# Designing a minibinder for a bacterial glutathione-specific gamma-glutamylcyclotransferase

The target was a bacterial glutathione-specific gamma-glutamylcyclotransferase.

Target sequence: MLWVFAYGSLMFRPAFPFAAREPAFIEGFERRFWQGSTDHRGVPGAPGRVVTLMPSAGARCFGVAFGVADADASTVLDGLDFRERGGYSRLELPLLRTSDSTLVSTGLVYVANPDNENWLGPATIDDIAMQVRTSVGPSGRNVDYVIGVARALVDIGAVDEHVFDIADRAEPGWRIPARHTARDASAGCALVA

Starting binder sequence: MVEELSEEEARELFLRYLEKYVEQNGYDRENYTEEWLEKYFKLFKEYRERGLDPSLFFDIFDF

Nothing here was measured in an experiment; all structures and effects on binding are computational predictions.

## Round 1: R50Q

Arg50, in the binder's second helix, rested against target Phe82, close to the positive charge of target Arg85. Changing it to glutamine was predicted to be harmless, and the starting sequence remained the working design. Gln50 kept the Phe82 contact. Removing the like charge brought no gain, suggesting that any repulsion had cost little.

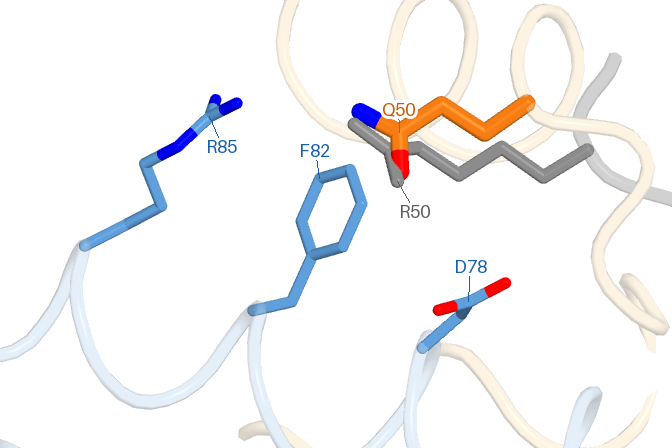
R50Q, with the old side chain in gray, the new one in orange, and target Asp78, Phe82 and Arg85 in blue. Each close-up shows one of several predicted models, with close polar atoms joined by dashes; the discussion ignores those that don't recur across predictions.

## Round 2: L56E

Leu56, in the binder's third helix, only grazed target Ala15. The glutamate variant ranked lower and was dropped. It could not be placed reliably on the target, so contacts offered no explanation. Leucine may have supported the binder's own fold.

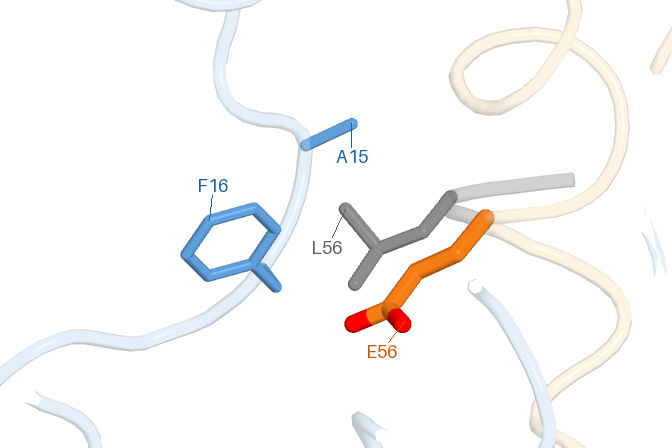
L56E, shown with target Ala15 and Phe16.

## Round 3: Y27F

Binder loop residue Tyr27 lay against target Pro138, Ser139 and Gly140 and hydrogen-bonded to the Ser139 backbone. Phenylalanine was predicted to be harmful and was not kept. Its ring still met Ser139 and Gly140, but the hydrogen bond and the Pro138 contact disappeared. The hydroxyl may have helped seat the ring along this target loop.

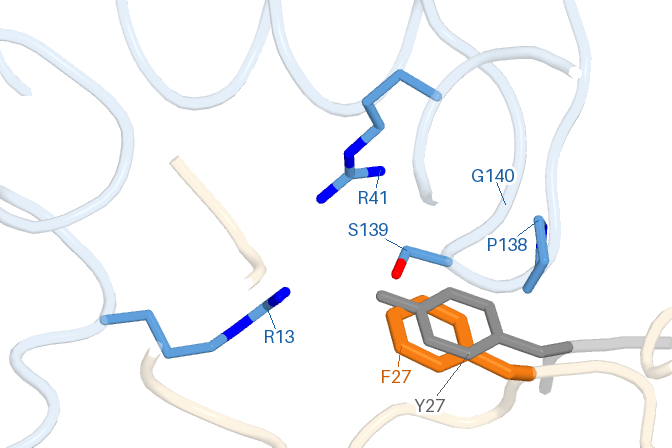
Y27F, shown with target Pro138, Ser139 and Gly140.

## Round 4: D62R

Asp62, in the binder's tail, formed salt bridges with target Arg13 and Arg41, and its backbone hydrogen-bonded to target Ser9. Reversing the charge left the ranking about the same, and the change was not adopted. Arg62 lost those bonds but still lay against Arg13 despite their like charges, while binder Tyr27 gained a hydrogen bond to Arg13. This rearrangement may have offset the losses.

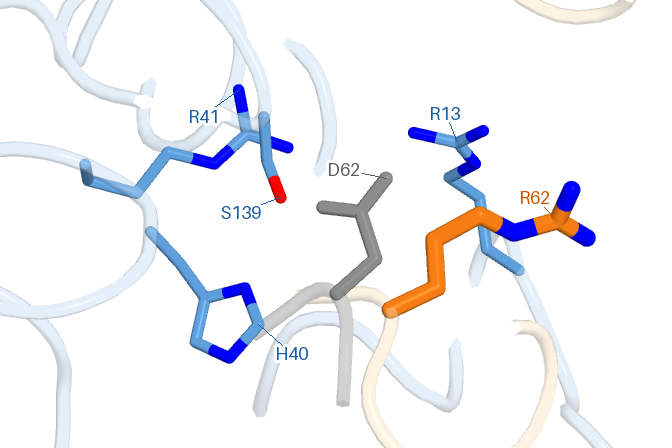
D62R, shown with target Arg13, His40, Arg41 and Ser139.

## Round 5: E46W

From the binder's second helix, Glu46 touched target Phe82 and made a salt bridge with target Arg85. Tryptophan ranked far lower and was discarded. No dependable bound arrangement emerged, leaving the cause uncertain, though the bulky indole may not have fitted beside Phe82.

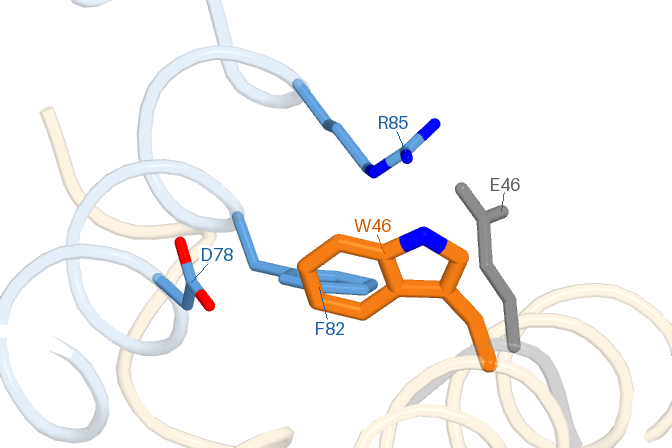
E46W laid onto the earlier design's pose, with target Asp78, Phe82 and Arg85.

## Round 6: K39Y

Lys39 of the binder's second helix formed a salt bridge with Asp39 of the target. Changing it to tyrosine was predicted to be harmful, so lysine stayed. Tyr39 found no lasting contact with the target. The likely cost was the charge pair, which a neutral ring cannot supply.

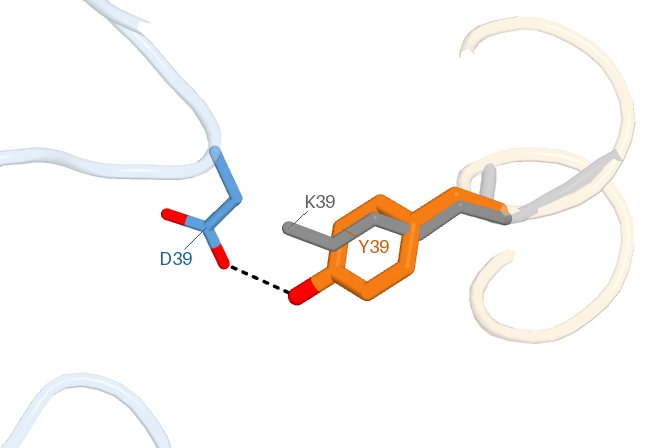
K39Y and target Asp39, with the old binder laid onto the new pose.

## Round 7: Y47E

Tyr47, also in the binder's second helix, leaned against target Phe82. With glutamate there, the design ranked far lower and was set aside. Its position on the target was too uncertain to assign contacts. Replacing an aromatic ring with a carboxylate plausibly disrupted the hydrophobic packing around Phe82.

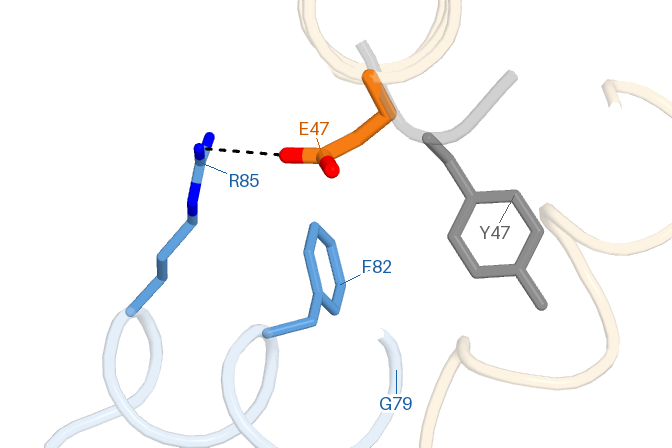
Y47E, shown with target Gly79, Phe82 and Arg85.

## Round 8: E46Q

This change put a neutral amide in place of binder Glu46, the neighbor of target Phe82 and charge partner of target Arg85. It was predicted to be harmless, and the working design stayed as it was. Gln46 lost the salt bridge but still touched Phe82. Taken with the tryptophan result, this suggested that size and shape mattered more here than charge.

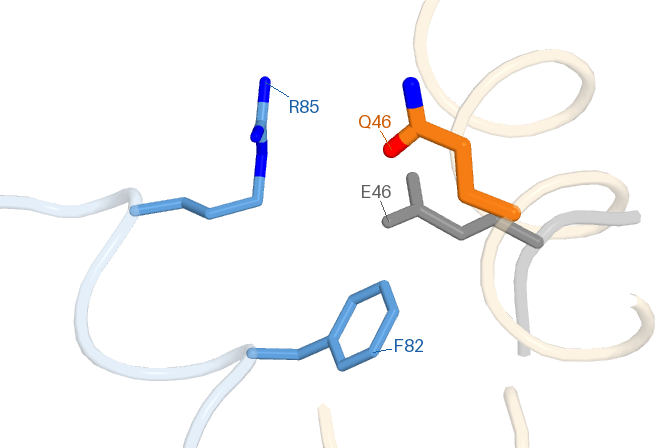
E46Q, shown with target Phe82 and Arg85.

## Round 9: D59V

Asp59, in the binder's third helix, made a salt bridge with target Arg13. Valine ranked level with it and was not carried forward. Val59 touched target Ala15 instead, while binder Tyr21 and Tyr27 lost their hydrogen bonds to target Ser139. The nonpolar contact and a new bond from Tyr27 to Arg13 may have compensated.

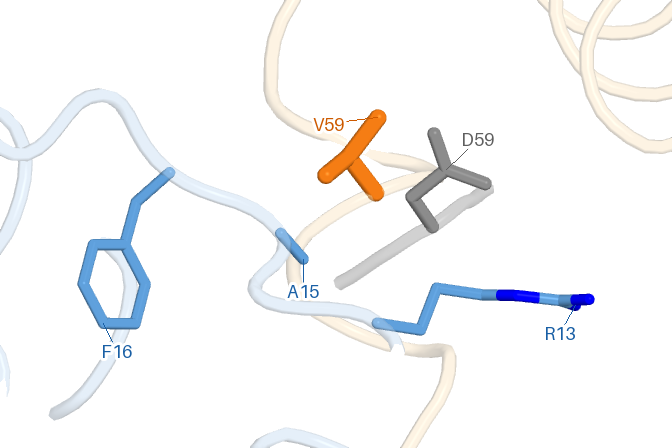
D59V, shown with target Arg13, Ala15 and Phe16.

## Round 10: Y17H

Tyr17, in the binder's first helix, had no consistent contact with the target. Histidine was predicted to be harmless but was not adopted. His17 found no target partner either, so the position probably contributed little to the interface.

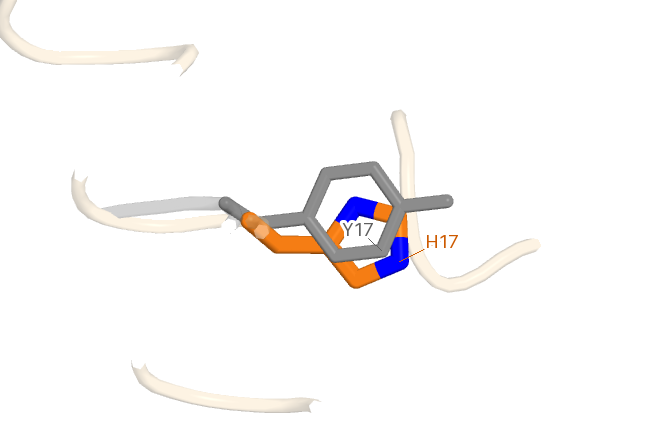
Y17H, with no target residue close enough to be drawn.

## Round 11: N31A

Asn31, in the loop between the binder's first two helices, brushed lightly against target Val136, Gly137 and Pro138. The alanine variant ranked higher and became the working design. Ala31 settled against Pro138, although binder Trp36 lost its contact with that proline and binder Tyr27 lost its bond to the target Ser139 backbone. A small methyl group probably suited the nonpolar proline ring better than a polar amide did. The result also suggested that the lost hydrogen bond alone did not explain round 3.

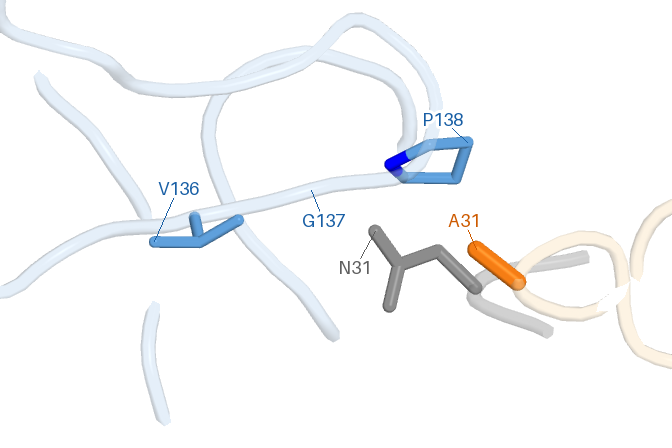
N31A, shown with target Val136, Gly137 and Pro138.

## Round 12: D28W

In the same binder loop, Asp28 made only glancing contact with target Pro138. Tryptophan was predicted to be very harmful and was rejected. Trp28 reached target Val43, Val136 and Gly137, but the binder shifted. Its Tyr27, Trp36 and Leu52 lost their packing against target Ser139, Asp39 and Phe82, respectively. The large ring apparently gained local contacts at the expense of the wider fit.

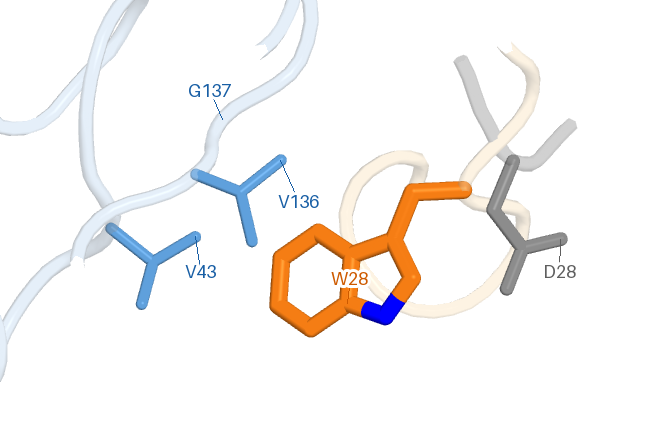
D28W and target Val43, Val136 and Gly137, with the old binder laid onto the new pose.

## Round 13: D62M

In the working design, binder Asp62 touched target His40, formed salt bridges with target Arg13 and Arg41, and bonded through its backbone to target Ser9. Methionine ranked far lower, so aspartate stayed. Met62 kept the His40 contact and made a backbone hydrogen bond to Arg13, but the salt bridges and the Ser9 bond were gone.

Losing the negative charge could not be the whole reason, since arginine had been tolerated, albeit before N31A. This polar site may instead have favored a hydrophilic side chain over a nonpolar one.

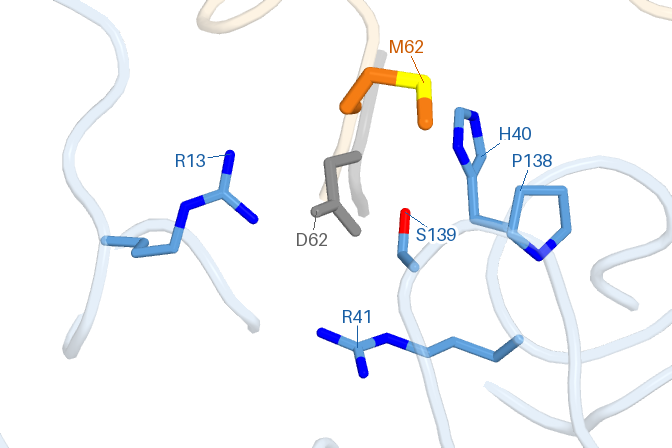
D62M, shown with target Arg13, His40 and Arg41.

## Round 14: Q24W

Gln24, in the binder's first helix, had no stable partner on the target. The tryptophan variant ranked lower and was not kept. Trp24 did not engage the target either, and the contacts did not explain the decline.

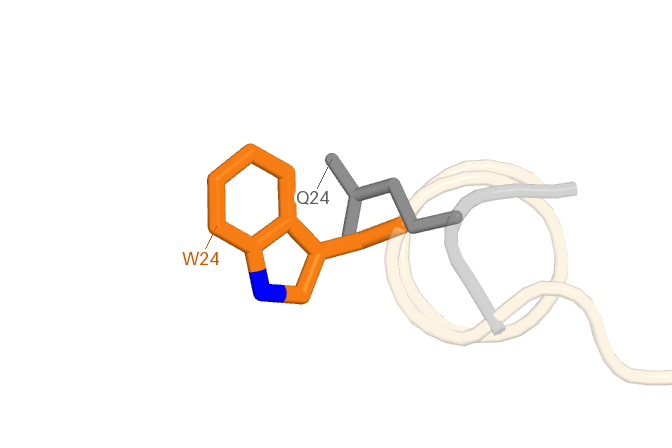
Q24W, with no target residue near enough to appear.

## Round 15: F63R

Phe63, at the binder's C-terminus, lay against target Arg83, Gly86 and Tyr88. Arginine was predicted to be helpful and joined N31A in the working design. Arg63 still touched Arg83 and Tyr88, and added a salt bridge with target Glu84 and a backbone hydrogen bond to target Ser9. Binder Ile60 also gained contact with target Leu80 and Arg83, though some hydrogen bonds elsewhere were lost. Arginine's long chain probably preserved packing while its polar tip found a partner, outweighing the nearby positive charge of Arg83.

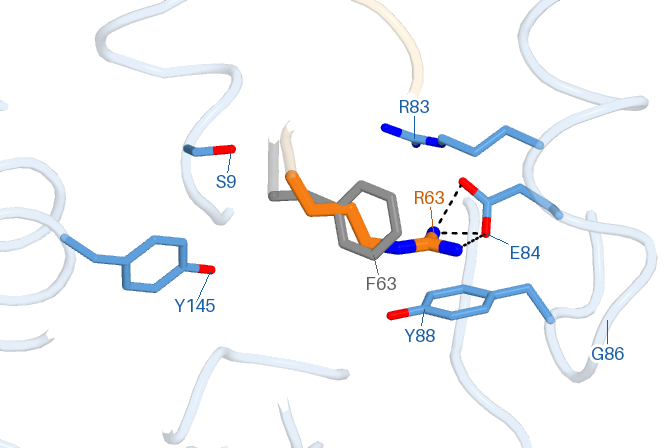
F63R, shown with target Ser9, Arg83, Glu84 and Tyr88.

## Round 16: Y47W

This change enlarged the aromatic side chain of binder Tyr47, which rested on target Phe82. The variant ranked higher and became the working design. Trp47 kept the Phe82 contact and extended to target Gly79. Because glycine has no side chain, it probably left room on the target helix for the broad indole. A preference for hydrophobic coverage would also fit the poor showing of glutamate here.

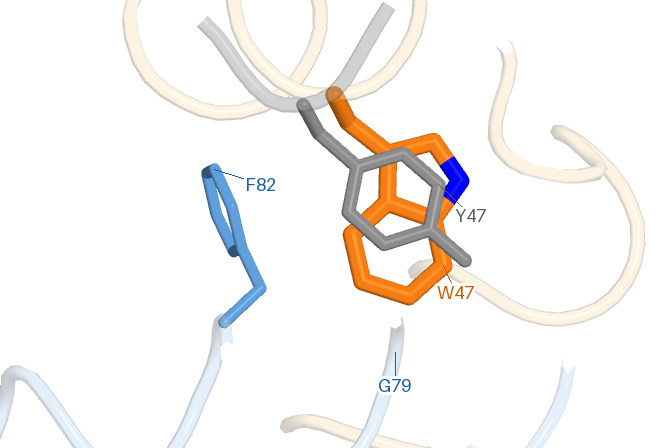
Y47W, shown with target Gly79 and Phe82.

## The resulting design

The best design combined N31A/Y47W/F63R. It ranked far higher than the starting sequence, and its interface was predicted with confidence.

Final binder sequence: MVEELSEEEARELFLRYLEKYVEQNGYDREAYTEEWLEKYFKLFKEWRERGLDPSLFFDIFDR

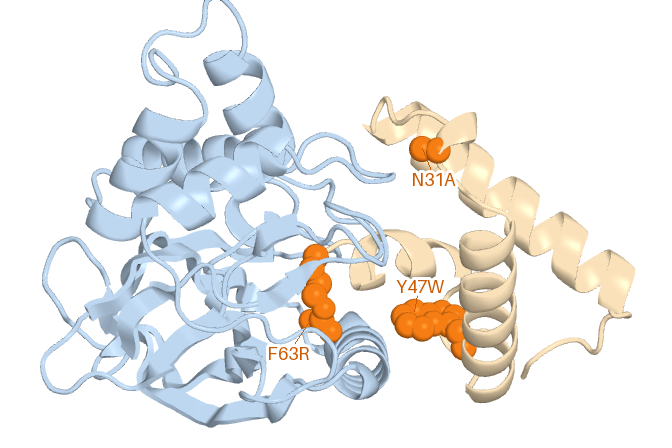
The whole final complex, with the target in pale blue, the binder in pale orange, and the side chains changed by N31A/Y47W/F63R as orange spheres.

## What this target wants from a binder

The predictions favored nonpolar coverage of the target helix around Phe82. Binder Leu43, Trp47, Leu52 and Phe61 gathered around that ring, while Ile60 met target Leu80 and Arg83. Binder position 47 did best with a large aromatic side chain. Positions 46 and 50 also touched Phe82, but each accepted glutamine in place of its charge.

At the target's Pro138 and Ser139, the favored binder had a small alanine at position 31 and tyrosine rather than phenylalanine at 27, with hydrogen bonds from Tyr21 and Tyr32. Target Asp39 accepted hydrogen bonds from binder Trp36 and Tyr40, and paired better with lysine than with tyrosine at binder position 39.

In the binder's tail, the predictions favored hydrophilic side chains: aspartate or arginine at 62, beside target Arg13, and arginine at 63, along target Arg83 and Tyr88. In the final model, Arg63 bonded to the Arg83 backbone and no longer bridged to target Glu84, so its advantage may not have depended on that charge pair.

The predictions argued against tryptophan at binder positions 24, 28 and 46, glutamate at 47 and 56, and methionine at 62. Added bulk was favored where it extended an existing contact, as at 47, and disfavored where it shifted the binder on the target, as at 28.